# Reading a nanobody interface on a TNase-like domain

## The target and its site

The target was a TNase-like domain-containing protein from Bacteria, a relative of the thermonucleases, enzymes that cut nucleic acids. The binder was a nanobody, a single antibody domain that reaches its target mainly through three loops, CDR1, CDR2 and CDR3. Both chains are numbered sequentially from their first residue.

Target sequence: MSYKYEYTNCKVKKIVDGDTIDIDIDLGFDCWLHNQRIRLAGIDTPESRTRNIDEKALGLAAKRRLKEVCKGTIKLVSHGRDKYGRILGTIFTPEGTDICFLLIEEGHAVEYHGGTKKIWA

Starting binder: QVQLQESGGGLVQAGGSLRLSCAASGSISSFLVVGWYRQAPGKLRELVAAIFRGGSTYYADSVKGRFTISRDNAKNTVYLQMNSLKAEDTAVYYCNAYELRSKRLPAYWGQGTQVTVSS

Here is the predicted structure of the unmutated complex.
């Protein structure tokens, strides 16, 4: 059986990009990890800081959508850290909606599990 | 392969309305996103509205509340309803779509339709 690390009381501090957020994580016992950067697991959104103006526009749309669905409190399931030191995680609304899956189903994100990103031609 | 054809542009007085259509030669259900971009002379192309596969929509701040994007999958057509038009809406409007494939997101562009808003 694999172990999962779940944190049901996380506060959204900043939407960095369509697949990246900053949160405060409640560890219990009045202990918090502040300003932790979360890379959303299994997805990639168009780049919002690119010279490709068409991709950039779609990246900003994804970021706006993530801001709309990430209100206040979220649940984090941590999958460890990526090679850049960010927490690789899946996030959920308090109602149990998988936000990573929602972005894929809506078309803001595509599946991504590392390696070469899809090219927005 | 896939072709996009815009229609519905023209000359309209300020405060008026136009409806743009983007007809695809194939099924639009395979598109991840269909967007309307516009470009005025001397300006960069900008995304004004998009409709995503799941039905989510995006609007630029400059057009929110005045423009509505919608789609008709049976007709393989995406519409942009433009109301309360202003002179600053004058531009060539382009339909654009990205298709989701296993390794790529190919882009398709229409040839553009002119919208001119006179005061």
């Amino acid at each position: 059986m694999s172990y999962k690390y779940e944190y049901t009381n996380c506060k959204v501090k900043k939407i960095v990009d369509g697949d990246t957020i900053d949160i405060d994580i409640d560890l219990g016992f009045d202990c918090w990890l502040h300003n932790q950067r979360i890379r959303l697991a299994g997805i990639d959104t168009p780049e919002s800081r690119t010279r490709n103006i068409d991709e950039k526009a779609l990246g900003l749309a994804a970021k706006r959508r993530l801001k709309e669905v990430c209100k206040g409190t979220i649940k984090l399931v941590s999958h460890g850290r990526d090679k850049y030191g960010r927490i690789l995680g899946t996030i959920f609304t308090p109602e149990g909606t998988d936000i990573c899956f929602l972005l894929i189903e809506e078309g803001h994100a595509v599946e991504y599990h590392g390696g070469t990103k899809k090219i927005w031609a | 392969q896939v072709q996009l054809q815009e229609s519905g542009g023209g000359l309209v007085q300020a405060g008026g309305s136009l409806r743009l259509s983007c007809a695809a030669s194939g099924s639009i259900s395979s598109f991840l996103v269909v967007g309307w971009y516009r470009q005025a002379p001397g300006k960069l192309r900008e995304l004004v509205a998009a409709i995503f596969r799941g039905g989510s929509t995006y609007y630029a701040d400059s057009v929110k509340g005045r423009f509505t994007i919608s789609r008709d999958n049976a007709k393989n057509t995406v519409y942009l309803q433009m109301n309360s038009l202003k002179a600053e809406d004058t531009a060539v409007y382009y339909c654009n779509a990205y298709e989701l494939r296993s390794k790529r997101l190919p882009a398709y562009w229409g040839q553009g339709t002119q919208v001119t808003v006179s005061s």

Every structure and every effect on binding described here was computed by a prediction model, not measured in a laboratory, and whether any of these designs really binds is unknown.

The site combined a helix carrying Asp54, Ala57, Leu58, Ala61 and Arg64 with a turn from Ile104 to Val110 and a strand-like stretch from Lys118 to Trp120. It therefore offered greasy patches, exposed backbone and charges of both signs. In the starting model, CDR2 lay along the helix and the turn, CDR3 reached Val110 and Lys118, and CDR1 sat between them. Each round made one or more swaps in the parent, meaning the best design so far.

## CDR1 and CDR2 over the helix

Round 1 combined Val33Ala in CDR1, Tyr58Ile in CDR2 and Ala107Gly in CDR3. In the parent, Val33 packed on the target's Leu58, Tyr58 packed on Ala61 and Arg64, and Ala107 only grazed Ala121. The triple variant, set against the parent, was predicted to be a weaker binder of the target, so the parent stayed. Ala33 and Gly107 made no steady contact, while Ile58 packed on Ala57 and Ala61. The whole pose shifted, and the binder's Asp61 lost its salt bridge with Arg64. Less side-chain surface probably meant less packing, but the three swaps cannot be separated.

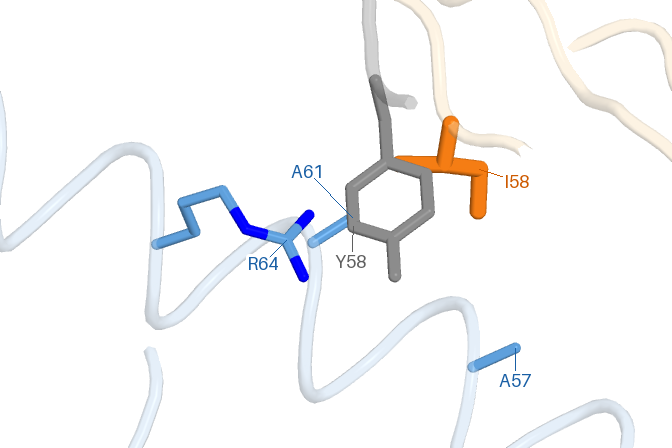
Close-up of Tyr58Ile near the target's Ala57, Ala61 and Arg64, with the old side chain gray, the new one orange and target residues blue. Here and below, any dashes link polar atoms that lie close in one sampled model; a bond that most other predictions lack is treated as absent in the text.

Round 2 combined Val33Leu, Arg53Tyr and Pro106Phe. Val33 packed on Leu58, the side chain of Arg53 hydrogen-bonded to the backbone of Ile104, and Pro106 in CDR3 lay at the edge, near Ala121. In the model, the target associated far less readily with this variant than with the parent, which was kept. No placement was reliable enough to read new contacts from. Losing arginine's positive charge beside Glu105 and Glu106 may have contributed, though any of the three could be responsible.

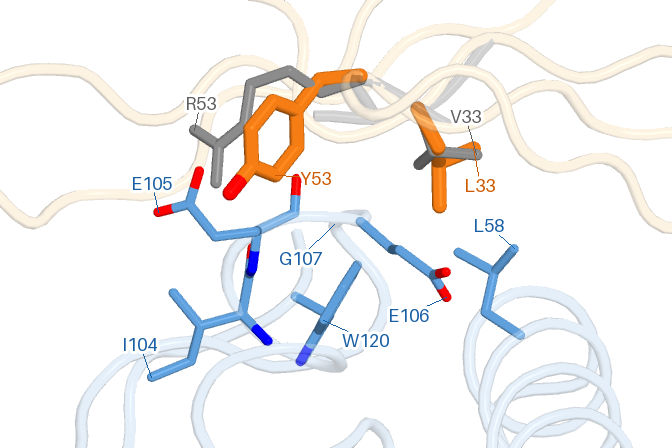
Close-up of Arg53Tyr and Val33Leu, laid onto the earlier design's pose, near the target's Leu58, Ile104, Glu105, Glu106, Gly107 and Trp120.

## The tip of CDR3

Round 3 made a single swap, Leu100Phe. Leu100 packed on the target's Val110 and Lys118. The binder with Phe100 was predicted to bind the target less avidly than the parent, which remained in place. Phe100 still packed on the same two residues. Elsewhere, Arg53 gained a backbone-to-backbone hydrogen bond with Glu106 and Tyr98 packed on Ala121, while Tyr37 lost its side-chain hydrogen bond to the backbone of Asp54. These mixed changes do not clearly explain the result.

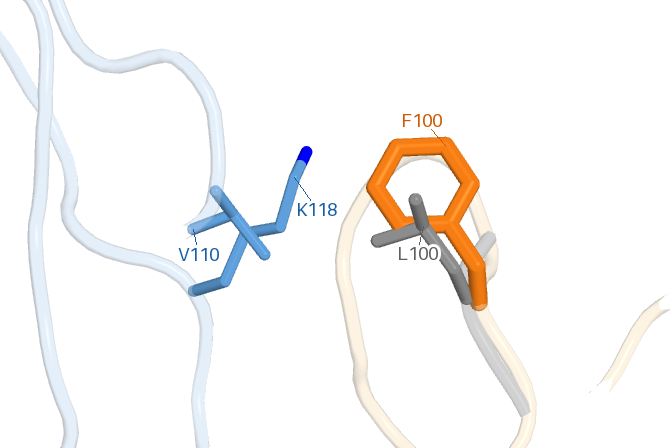
Close-up of Leu100Phe near the target's Val110 and Lys118.

Round 4 combined Leu32Tyr in CDR1 with Arg101Tyr and Ser102Asp in CDR3. Leu32 packed on Gly107 and Trp120, Arg101 came close to Lys118, and the backbone of Ser102 hydrogen-bonded to Lys118. Against the parent, the three swaps were predicted to leave a much poorer binder, and they were dropped. The model gave no dependable pose, so the new contacts are unknown. Tyrosine's extra bulk at position 32 may have fitted poorly where leucine had packed, but the other two swaps remain equally possible causes.

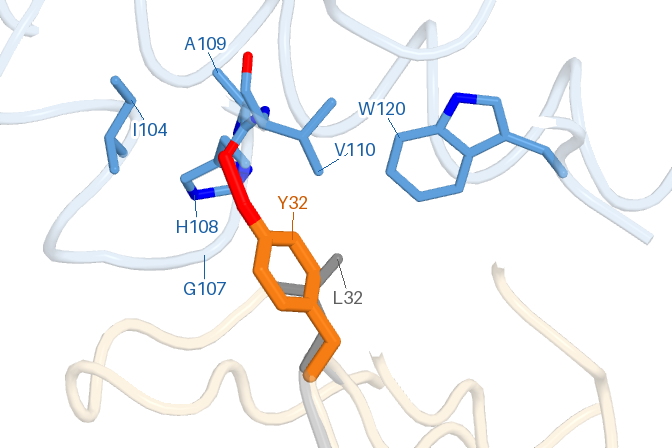
Close-up of Leu32Tyr near the target's Ile104, Gly107, His108, Ala109, Val110 and Trp120.

Round 5 returned to position 100 with Leu100Gly, again replacing the leucine that packed on Val110 and Lys118. With this swap, predicted binding to the target dropped, and the parent stayed. Gly100 made no steady contact. Phe52 now packed on Ala61, but the Asp61 salt bridge with Arg64 and the Ser102 backbone bond to Lys118 were both gone. The likely reason is simple: glycine has no side chain with which to replace leucine's packing.

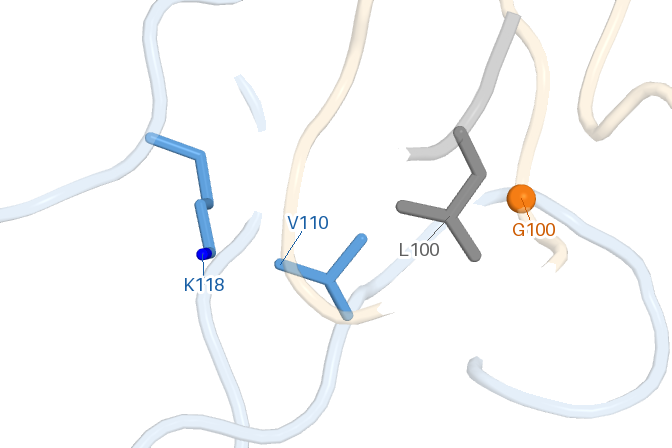
Close-up of Leu100Gly near the target's Val110 and Lys118.

## The breadth of CDR3

Round 6 combined Tyr98Leu, Lys103Gly and Arg104Glu. Tyr98 packed on Leu58 and Trp120, while Lys103 and Arg104 sat loosely beside Lys118 and Ile119. Judged against the parent, the variant's predicted hold on the target was neither firmer nor looser, to within a small margin, and the parent was kept. Leu98 packed on Trp120 only, the backbone of Gly103 hydrogen-bonded to Lys118, and Glu104 stayed near Lys118. Leu32 lost its packing on Trp120, whereas Phe52 gained packing on Ala61. Gains and losses may simply have offset one another.

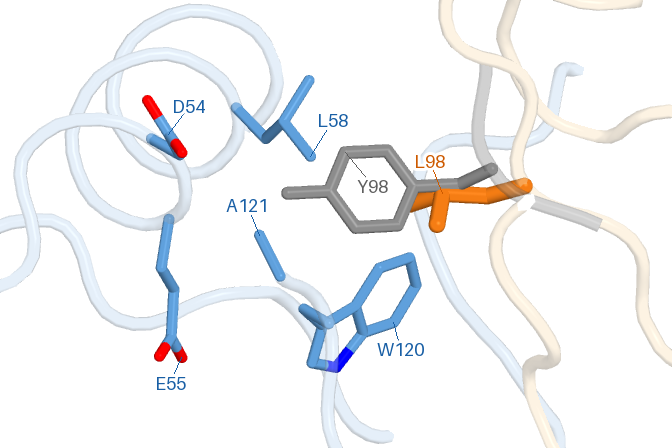
Close-up of Tyr98Leu near the target's Asp54, Glu55, Leu58, Trp120 and Ala121.

Round 7 combined Tyr59Asn in CDR2 with Lys103Gln and Leu105Tyr in CDR3. The backbone of Tyr59 hydrogen-bonded to Arg64, and Lys103 lay near Lys118 and Ile119. Leu105 packed on Lys118 and Trp120 and shared backbone-to-backbone hydrogen bonds with Ile119 and Ala121. This variant, compared with the parent, was predicted to be a far weaker binder, and the parent stayed. Asn59 kept only a loose contact with Arg64, and Gln103 one with Lys118. Tyr105 added packing on Val110 but lost the bond to Ile119, while Leu100 let go of Lys118. The larger Tyr105 may have crowded its neighbors, though the swaps were never tested apart.

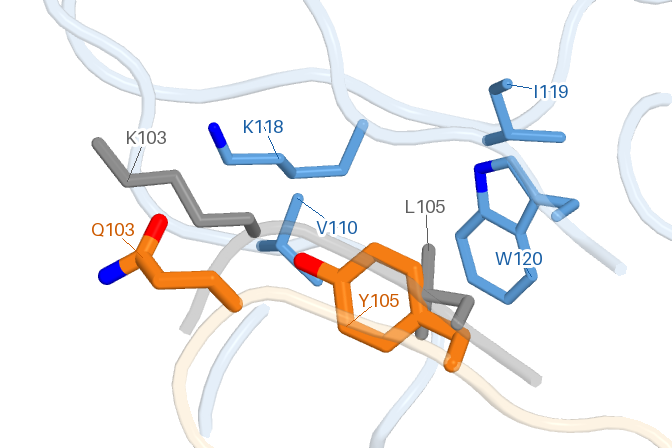
Close-up of Leu105Tyr and Lys103Gln near the target's Val110, Lys118, Ile119 and Trp120.

## Behind CDR1, and along CDR3

Round 8 tried Val34Thr alone. Val34 sits in CDR1 but had no steady contact with the target. In the model, the target associated about as readily with the Thr34 variant as with the parent, which was retained. Thr34 made no steady contact either, although Phe52 lost its packing on Leu58 and Ser56 its hydrogen bond to His108. Valine and threonine are similar in size, which may be why so little changed overall.

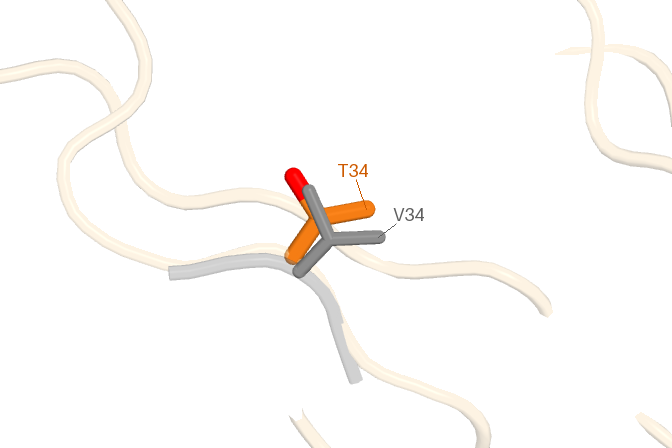
Close-up of Val34Thr, with no target residue close enough to be drawn.

Round 9 combined Tyr98Lys, Ser102Asn and Lys103Gly. Tyr98 packed on Leu58 and Trp120, the backbone of Ser102 hydrogen-bonded to Lys118, and Lys103 lay loosely by Lys118 and Ile119. The binder with all three swaps was predicted to bind the target more avidly than the parent, and it became the new parent. Lys98 packed on the same two residues, Asn102 had no steady contact, and Gly103 only brushed Lys118. The side chain of Arg53 now hydrogen-bonded to the backbone of Glu105. Removing a positive charge from beside Lys118 may have eased repulsion, but the gain belongs to the set.

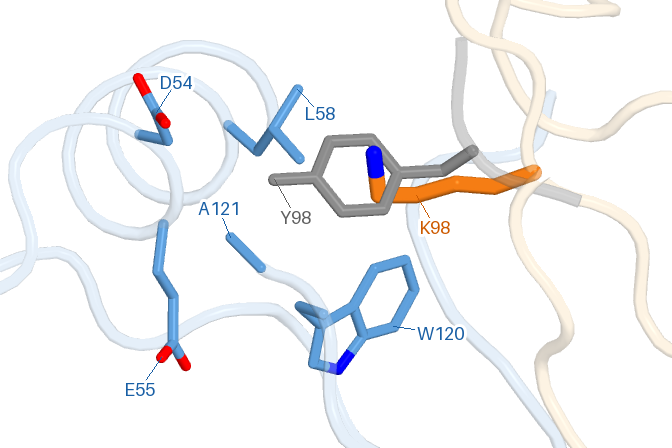
Close-up of Tyr98Lys near the target's Asp54, Glu55, Leu58, Trp120 and Ala121.

## CDR2 beside Arg64 and His108

Round 10 tested Ser56Asp alone. Ser56 hydrogen-bonded to the target's His108. Against the parent, this swap was predicted to leave the binder essentially unchanged, and it was not carried forward. Asp56 kept the hydrogen bond, packed on His108 and formed a salt bridge with Arg64. The new attraction may have been offset by the cost of drawing charged groups away from water.

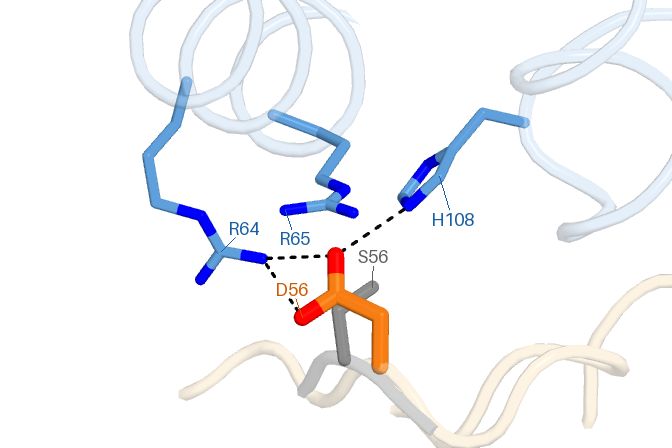
Close-up of Ser56Asp near the target's Arg64, Arg65 and His108.

Round 11 combined Leu32Gln, Gly54Met and Leu100Tyr. Leu32 packed on Gly107 and Trp120, Gly54 shared a backbone-to-backbone hydrogen bond with Glu106, and Leu100 packed on Val110. With these swaps, predicted binding fell sharply, and the parent stayed. The model found no trustworthy placement. Methionine's side chain may have crowded a spot where glycine had let the two backbones meet, but the round does not isolate it.

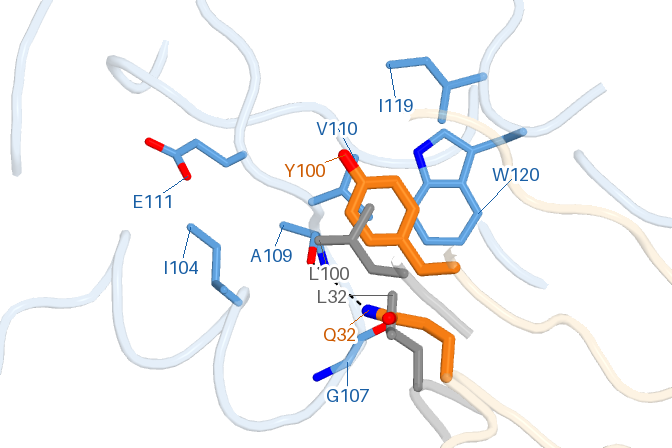
Close-up of Leu32Gln and Leu100Tyr near the target's Ile104, Gly107, Ala109, Val110, Glu111, Ile119 and Trp120.

Round 12 combined Ser56Asp with Leu100Asn and Pro106Leu. Ser56 hydrogen-bonded to His108, Leu100 packed on Val110, and Pro106 had no steady contact. Judged against the parent, this variant's predicted hold on the target was firmer, and all three swaps were carried forward. Asp56 again bridged to Arg64 and touched His108, Asn100 still packed on Val110, and Leu106 made no steady contact. Since Ser56Asp alone had changed little in this same parent, the gain seems to need one or both of the other swaps. The contacts do not show why.

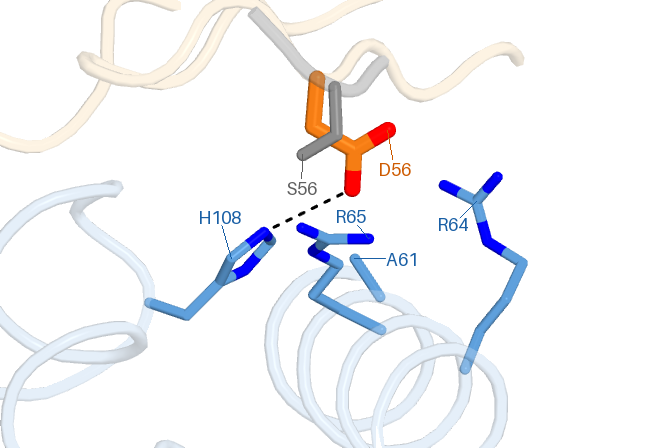
Close-up of Ser56Asp near the target's Ala61, Arg64, Arg65 and His108.

## All three loops revisited

Round 13 made one swap, Asn100Phe, where Asn100 packed on Val110. The Phe100 variant, set against the parent, was predicted to be a stronger binder, and it became the parent. Phe100 packed on both Val110 and Lys118, while Leu105 lost its packing on Lys118. The ring probably offered more nonpolar surface than asparagine. Phenylalanine had fared worse than leucine in the starting design, so its value here was judged against a different residue in different surroundings.

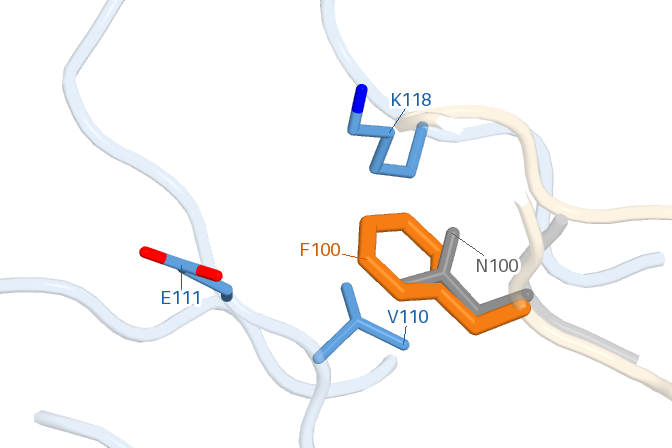
Close-up of Asn100Phe near the target's Val110, Glu111 and Lys118.

Round 14 combined Leu32Phe, Thr57Ser and Tyr58His. Leu32 packed on Gly107 and Trp120, the backbone of Thr57 hydrogen-bonded to Arg64, and Tyr58 packed on Ala57. In the model, the target associated far less readily with this variant than with the parent, which was kept. Yet Phe32 added packing on Leu58, Ser57 kept its bond, and His58 packed on Ala61 and Arg64 and hydrogen-bonded to Arg64. One possible cost was that Asp56 now lay near Glu68, putting two negative charges together.

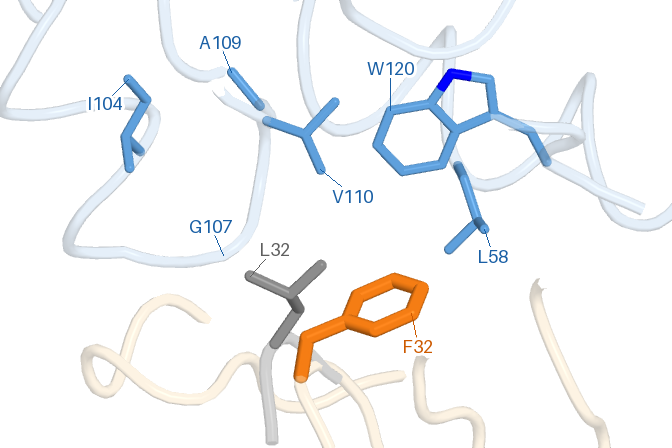
Close-up of Leu32Phe near the target's Leu58, Ile104, Gly107, Ala109, Val110 and Trp120.

Round 15 tested Lys98Tyr alone, restoring the starting residue where Lys98 packed on Leu58. The binder with Tyr98 was predicted to bind less avidly than the parent, so Lys98 stayed. Tyr98 packed on Leu58 and hydrogen-bonded to Asp54, but the pose shifted and Leu32 left Gly107 and Trp120 for His108. Lysine's positive charge may suit the acidic surroundings of Asp54, though no salt bridge was modelled there.

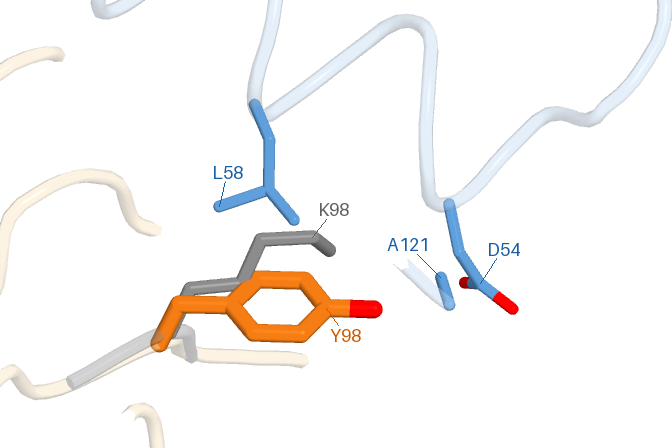
Close-up of Lys98Tyr, with the old binder laid onto the new pose, near the target's Asp54, Leu58 and Ala121.

Round 16 combined Phe52Asn, Thr57Val and Phe100Asn. Phe52 packed on Leu58, Ala61 and His108, the backbone of Thr57 hydrogen-bonded to Arg64, and Phe100 packed on Val110 and Lys118. Against the parent, the swaps were predicted to leave a much poorer binder, and they were rejected. No reliable pose emerged. Replacing two aromatic rings with small polar side chains probably cost nonpolar packing, although Thr57Val may also have mattered.

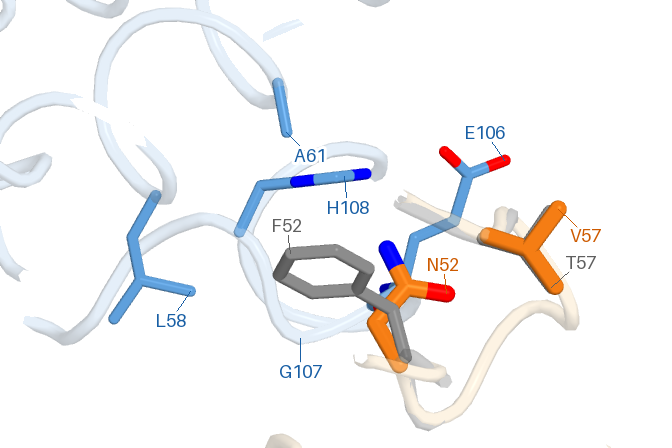
Close-up of Phe52Asn and Thr57Val, laid onto the earlier design's pose, near the target's Leu58, Ala61, Glu106, Gly107 and His108.

## The finished design

The best design was the parent set in round 13. It differed from the start by Ser56Asp, Tyr98Lys, Leu100Phe, Ser102Asn, Lys103Gly and Pro106Leu, and was predicted to bind far more strongly.

Final binder: QVQLQESGGGLVQAGGSLRLSCAASGSISSFLVVGWYRQAPGKLRELVAAIFRGGDTYYADSVKGRFTISRDNAKNTVYLQMNSLKAEDTAVYYCNAKEFRNGRLLAYWGQGTQVTVSS

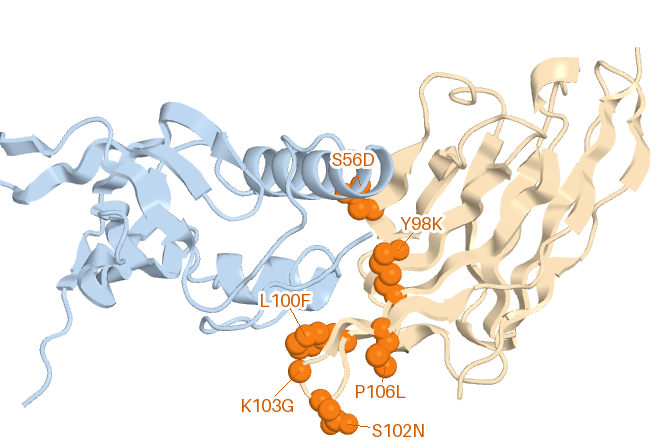
The whole final complex, with the target pale blue, the binder pale orange and the side chains that differ from the start shown as orange spheres.

## What this target wants from a binder

The predictions favor nonpolar side chains over the greasy patches: Phe52 on Leu58, Ala61 and His108, and Leu32 on Gly107 and Trp120. Tyrosine, glutamine and phenylalanine at position 32 all appeared in much weaker combinations, so leucine is the safer choice, though never tested alone.

Position 100 needs a side chain that can pack on Val110 and Lys118. Glycine was worse than leucine, and phenylalanine beat asparagine late on but lost to leucine at the start, so the surroundings matter. At position 98, lysine was favored over tyrosine in the finished setting.

Along CDR2, Arg53 and Gly54 hold the backbone from Ile104 to Glu106, and their replacements appeared only in failing combinations. Asp56 can pair with Arg64, but gave no clear gain alone. In the framework, Arg45 forms a salt bridge with Asp54 and was never varied.

The predictions advise against removing packing at position 100, and urge caution with bulk at position 54 or 105 and with extra positive charge near Lys118. Those cautions rest on combined swaps, and are best tested one at a time.